Designing an antibody Fv against the copper chaperone CopZ

The target was the copper chaperone CopZ, with this sequence: MKQQFSIEGMSCNHCAARVEETVSALDGVQKVKVNLKKANGTVKFDETKVQSEKICQAINGLGYKAEVI

The starting heavy chain (HC) and light chain (LC), each numbered sequentially, were: VH: QVQLLESGGKLVKPGGSLRLSCAASGFTFIDYFMIWIRQAPGKGLEWISYIGQLSIRIIYADSLMGRFTISRDNAKNSLYLQMNSLRTEDTAVYYCARVPFPNKYMTSPDDLFVHWGQGTLVTVSS VL: DIVMTQSPLSLPVTPGEPASISCRSSQSLLDLNGNNLLEWYLQKPGQSPQLLIYLGSNRASGVPDRFSGSGSGTDFTLKISRVEAEDAGVYYCMQYESVPITFGGGTKVEIK

All structures and binding outcomes described here were predicted computationally, and none was measured.

Trial 1 made three changes to the starting design: HC R57→K, HC P102→F and HC Y105→L. Computed binding went up. In CDR-H3, HC P102 had offered a backbone hydrogen bond to target S11. The phenylalanine instead lay against target C12 and C15 and bonded through its backbone to target Y64, while HC L105 moved from target G9 and K65 to G63. In CDR-H2, HC K57 kept the backbone bond to target E21 but lost the arginine's contact with A17 and salt bridge to E20. An aromatic ring suits sulfur-containing side chains, so covering the cysteines may have helped, though no change was tested alone. This variant became the current lead.

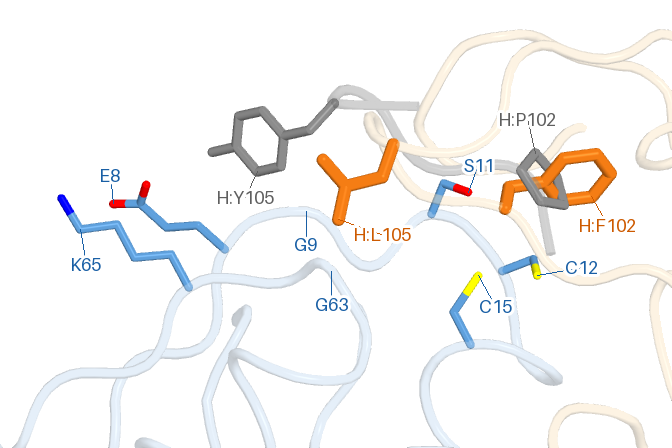
HC P102→F and HC Y105→L near target S11, C12, C15, G63 and K65, with old side chains in gray, new ones in orange and target residues in blue. These views use one predicted model apiece and draw its polar contacts as dashes; a bond that most other predictions lack is treated as absent in the text.

Trial 2 combined HC G52→K, HC F102→W and LC L32→Q, and computed binding went down sharply. The complex could not be modelled reliably, so the new contacts were unknown. In the current lead, HC G52 sat at the edge of target E21, HC F102 covered the cysteines, and LC L32 in CDR-L1 rested on target S11 and L36. Added bulk at either HC site, or a polar group in place of the leucine, could have been responsible.

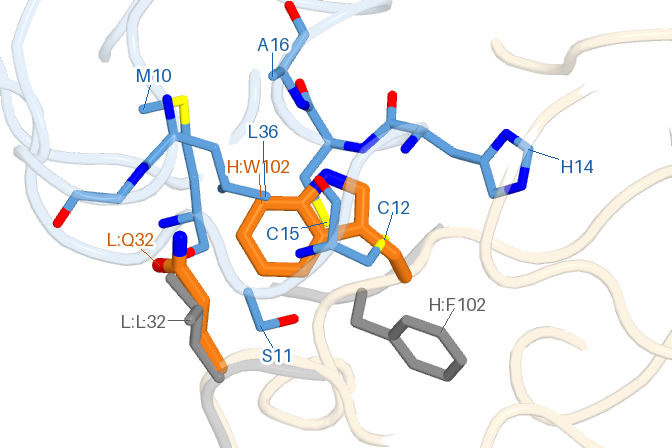
HC F102→W and LC L32→Q near target S11, C12, C15 and L36, with the variant laid onto the earlier design's pose.

Trial 3 paired HC I56→N with HC F102→M. The pair was expected to reduce affinity greatly. HC I56 had spread across E21, S24 and A25 on the target helix, whereas asparagine kept only the A25 contact and the backbone bond to E21. HC M102 left the cysteines and target Y64 for a backbone bond to S11, and HC Y50 lost its hold on target H14. Both sites gave up nonpolar contact, a plausible cause of the decline.

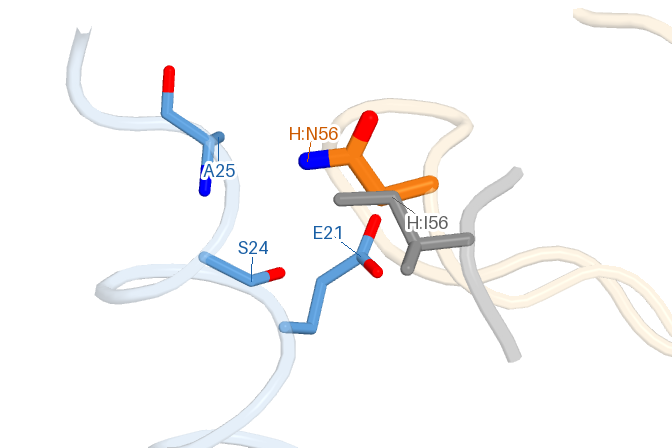
HC I56→N beside target E21, S24 and A25.

Trial 4 introduced HC L54→R, HC K57→Y and HC F101→Y, leaving computed binding essentially unchanged. HC R54 lost the leucine's side-chain contact with target E21 and formed no salt bridge in return. HC Y57 gained contact with target A17 and E21. In CDR-H3, HC Y101 stayed against target R18 and added a hydrogen bond to the backbone of L62. Gains and losses may have cancelled, and the current lead was retained.

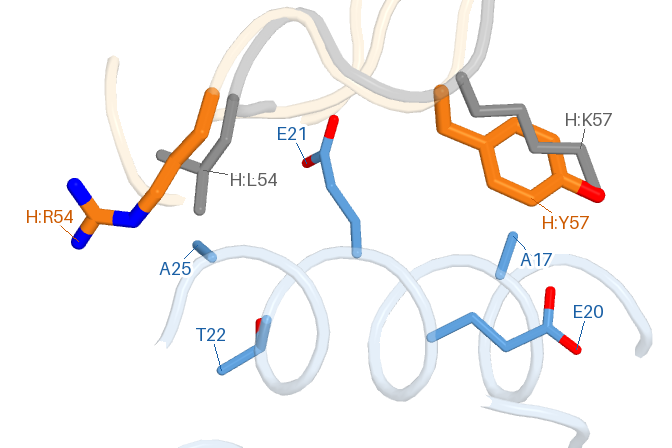
HC K57→Y and HC L54→R near target A17, E20, E21, T22 and A25.

With HC D31→E, HC F102→D and HC N103→Y in trial 5, computed binding went down. HC E31 in CDR-H1 lost the backbone bond to target R18. HC D102 hydrogen-bonded to target S11 and touched C15 and Y64, but no longer covered C12. HC N103 had bonded to the backbone of target L62 and rested on G63 and Y64, while the tyrosine found no lasting contact. The new polar bonds apparently did not offset these losses, perhaps partly because a carboxylate is costly to withdraw from water.

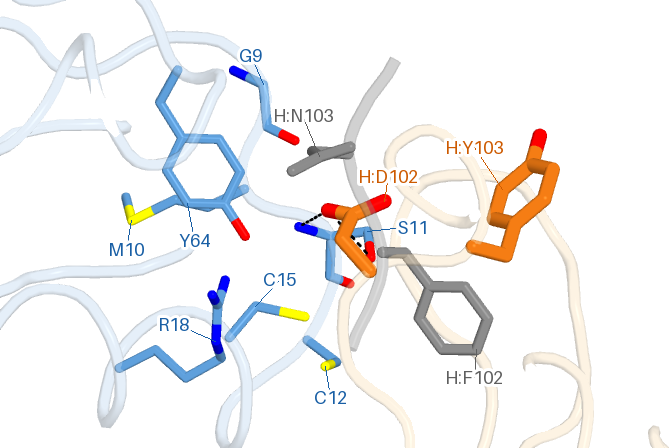
HC F102→D and HC N103→Y near target S11, C12, C15 and Y64.

Trial 6 tested HC G52→L alone, which was expected to reduce affinity. The leucine reached target A17 and E21, where glycine had made almost no contact. However, HC F33 lost its contacts with those same residues, and HC Q53 lost a hydrogen bond to the backbone of target R18. The new side chain seemed to displace useful neighbours, suggesting that the glycine's value lay in leaving room.

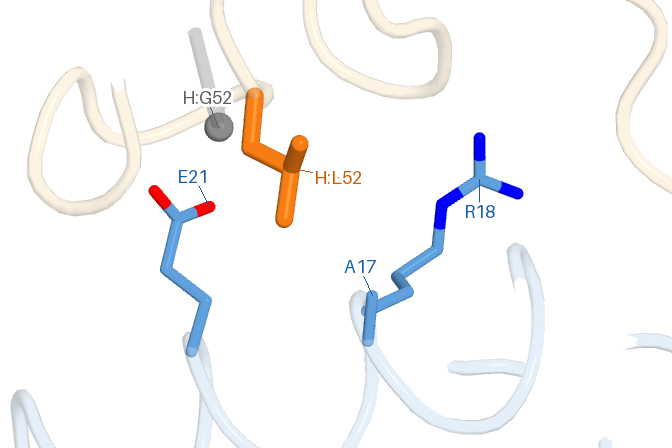
HC G52→L beside target A17, R18 and E21.

Trial 7 brought together LC D31→R, LC L32→G and LC V99→P. Computed binding went down steeply. LC R31 stayed on target S11 but exchanged C12 for L36. LC G32 lost both the leucine's contacts with S11 and L36 and its backbone bond to S11. In CDR-L3, LC P99 only grazed target H14, as the valine had. The weakened CDR-L1 grip was the likeliest explanation, since glycine both removes a side chain and loosens a loop.

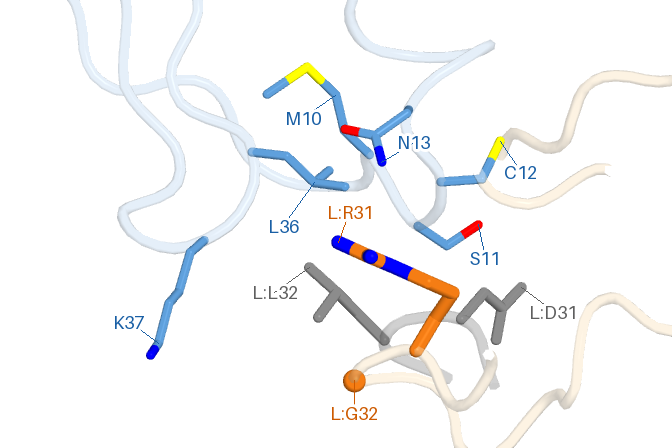
LC D31→R and LC L32→G near target S11, C12 and L36.

In trial 8, HC D31→G, HC Y50→Q and HC G52→D were together expected to reduce affinity severely. No dependable binding arrangement emerged. HC D31 had bonded through its backbone to target R18, and HC Y50 in CDR-H2 had both hydrogen-bonded to and lain against target H14. Glutamine lacks that ring, and an aspartate at HC 52 would bring negative charge toward target E21, but these explanations remained untested.

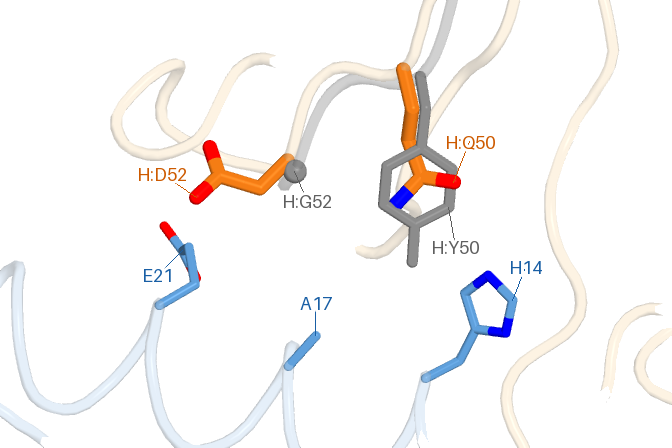
HC Y50→Q and HC G52→D near target H14, A17 and E21.

Trial 9 comprised HC S55→E, HC I56→D and LC N33→L, and computed binding went down by a wide margin. Both HC residues kept their backbone bonds to target E21, but HC D56 lost the isoleucine's contacts with S24 and A25 and placed its charge close to that glutamate. HC Q53 also lost its bond to target T22. LC L33 touched target S11 much as the asparagine had. Charge repulsion and lost nonpolar contact probably outweighed a new salt bridge from HC K57 to target E20.

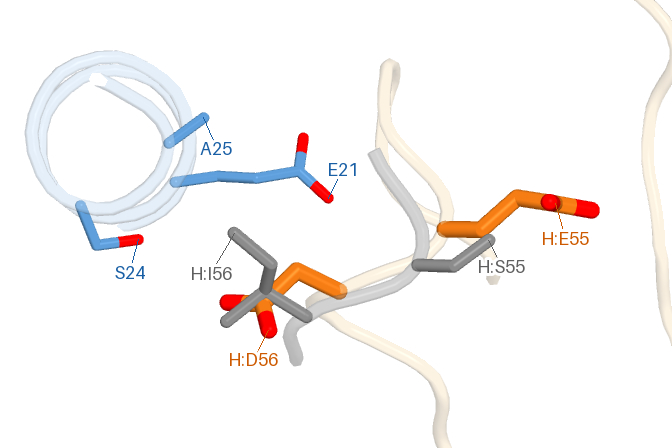
HC I56→D and HC S55→E near target E21, S24 and A25.

Trial 10 changed only LC E97→H in CDR-L3. Computed binding stayed about level. The glutamate had bonded to target N13 through both side chain and backbone, and histidine kept only the backbone bond. The side-chain bond therefore seemed to add little, and the current lead stood.

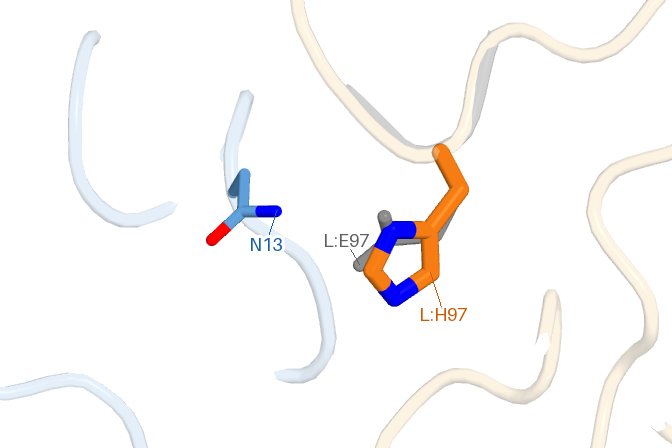
LC E97→H beside target N13.

Trial 11 made the single change HC N103→S, which was expected to enhance affinity. Serine preserved the asparagine's bond to the backbone of target L62 and its contacts with G63 and Y64. Nearby, HC F101 and HC L105 both gained contact with L62, although HC D31 and HC Q53 lost hydrogen bonds to target R18. A smaller polar residue may have let CDR-H3 settle closer, consistent with the bulky tyrosine's lack of contact in trial 5. The variant became the current lead.

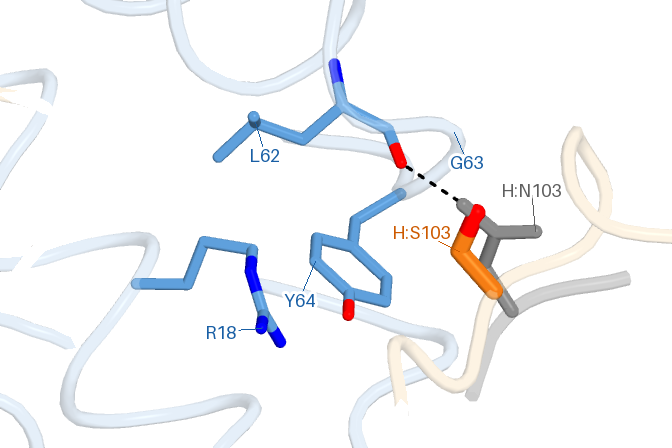
HC N103→S near target L62, G63 and Y64.

After HC I56→L and LC Y96→F in trial 12, computed binding went down. HC L56 touched target E21, S24 and A25 just as the isoleucine had, and LC F96 in CDR-L3 kept the backbone bond to target H14. HC D31 even regained its bond to target R18. The contacts did not explain the decline.

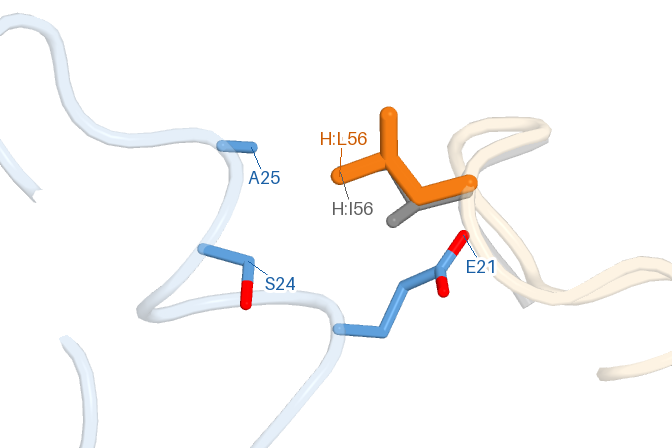
HC I56→L beside target E21, S24 and A25.

Trial 13 joined LC D31→N with LC N33→R and was expected to reduce affinity substantially. LC N31 largely withdrew from target S11 and C12, where the aspartate had rested. LC R33 made firmer contact with S11 and bonded to the backbone of target G9. Elsewhere, bonds to target R18 returned, but HC F101 left target L62 and LC E97 lost its backbone bond to N13. As in trial 7, losing the aspartate and adding positive charge may have unsettled CDR-L1.

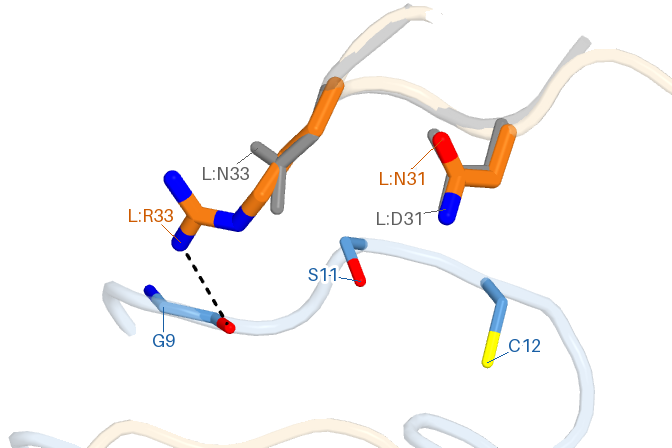
LC D31→N and LC N33→R near target G9, S11 and C12.

For trial 14, the changes were HC L54→F and HC V99→I, and computed binding went up. HC F54 kept the leucine's backbone bond and contact with target E21 and extended across T22 and A25, while HC Q53 lost its bond to T22. HC I99 in CDR-H3 rested on target H14 as the valine had. Broader coverage of the helix was a plausible cause, though the slightly larger isoleucine could also have contributed. Both changes were carried into the current lead.

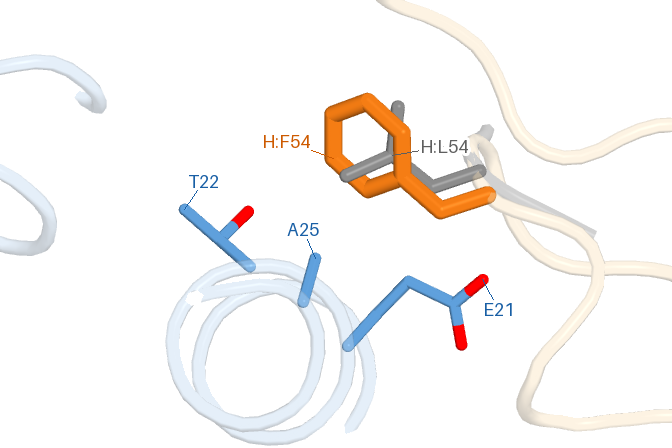
HC L54→F beside target E21, T22 and A25.

Trial 15 applied HC Y50→S, HC G52→N and LC D31→Y. Computed binding went down drastically, and the modelled complex was too uncertain for its contacts to be read. The changes removed the ring against target H14, added a side chain near E21 and put bulk beside S11 and C12. Any of them could have disrupted the fit.

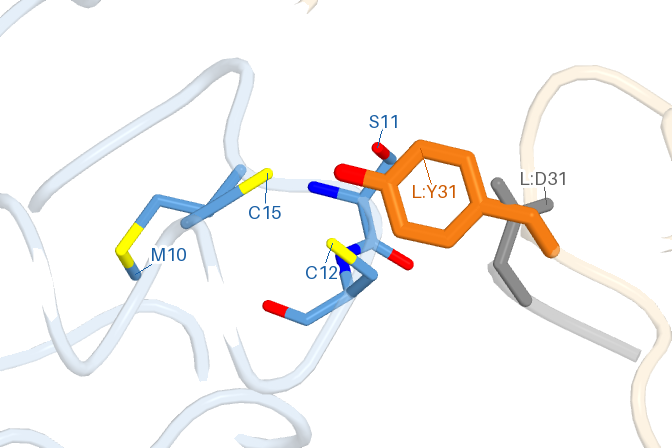
LC D31→Y near target M10, S11, C12 and C15, with the variant laid onto the earlier design's pose.

Trial 16 tried HC Y32→E in CDR-H1, a change expected to reduce affinity. The tyrosine had only brushed target R18, and the glutamate formed a salt bridge with it. However, HC F101 lost contact with target L62, and LC E97 lost its backbone bond to target N13. Salt bridges near solvent often yield little, and this one apparently did not repay those losses.

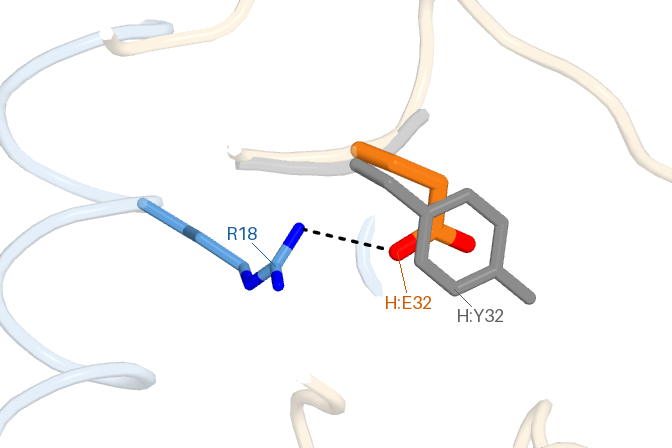
HC Y32→E beside target R18.

The best design overall came from trial 14 and carried HC L54→F, HC R57→K, HC V99→I, HC P102→F, HC N103→S and HC Y105→L. Its computed binding was far above that of the starting design, and its interface was predicted with confidence.

Its sequence was: VH: QVQLLESGGKLVKPGGSLRLSCAASGFTFIDYFMIWIRQAPGKGLEWISYIGQFSIKIIYADSLMGRFTISRDNAKNSLYLQMNSLRTEDTAVYYCARIPFFSKLMTSPDDLFVHWGQGTLVTVSS VL: DIVMTQSPLSLPVTPGEPASISCRSSQSLLDLNGNNLLEWYLQKPGQSPQLLIYLGSNRASGVPDRFSGSGSGTDFTLKISRVEAEDAGVYYCMQYESVPITFGGGTKVEIK

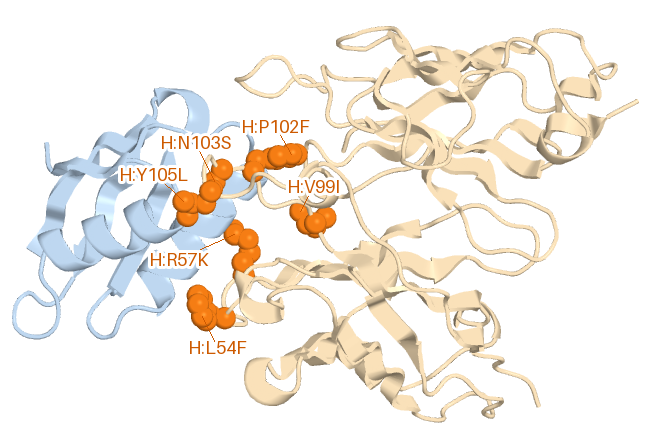
The whole final complex, with CopZ in pale blue, the Fv in pale orange and side chains that differ from the start as orange spheres.

The predictions favored nonpolar coverage of the CopZ helix, supported by backbone hydrogen bonds from HC 53 through 57 to target E21. The preferred arrangement had phenylalanine at HC 54 and isoleucine at HC 56 over target E21 to A25, glycine at HC 52 leaving room for HC F33, and HC Y50 and HC I99 against target H14. In CDR-H3, they favored phenylalanine at HC 102 by target C12, a small polar residue at HC 103, and HC F101 and HC L105 against target L62. LC D31 and LC L32 held the target's S11 loop, while HC 57 and LC 97 appeared more tolerant. Many of these preferences came from combined changes, with the most direct evidence at HC 52 and HC 103. The predictions argued against crowding those two sites, placing acidic residues near target E21, disturbing CDR-L1, and adding a salt bridge or hydrogen bond at the cost of existing nonpolar contact.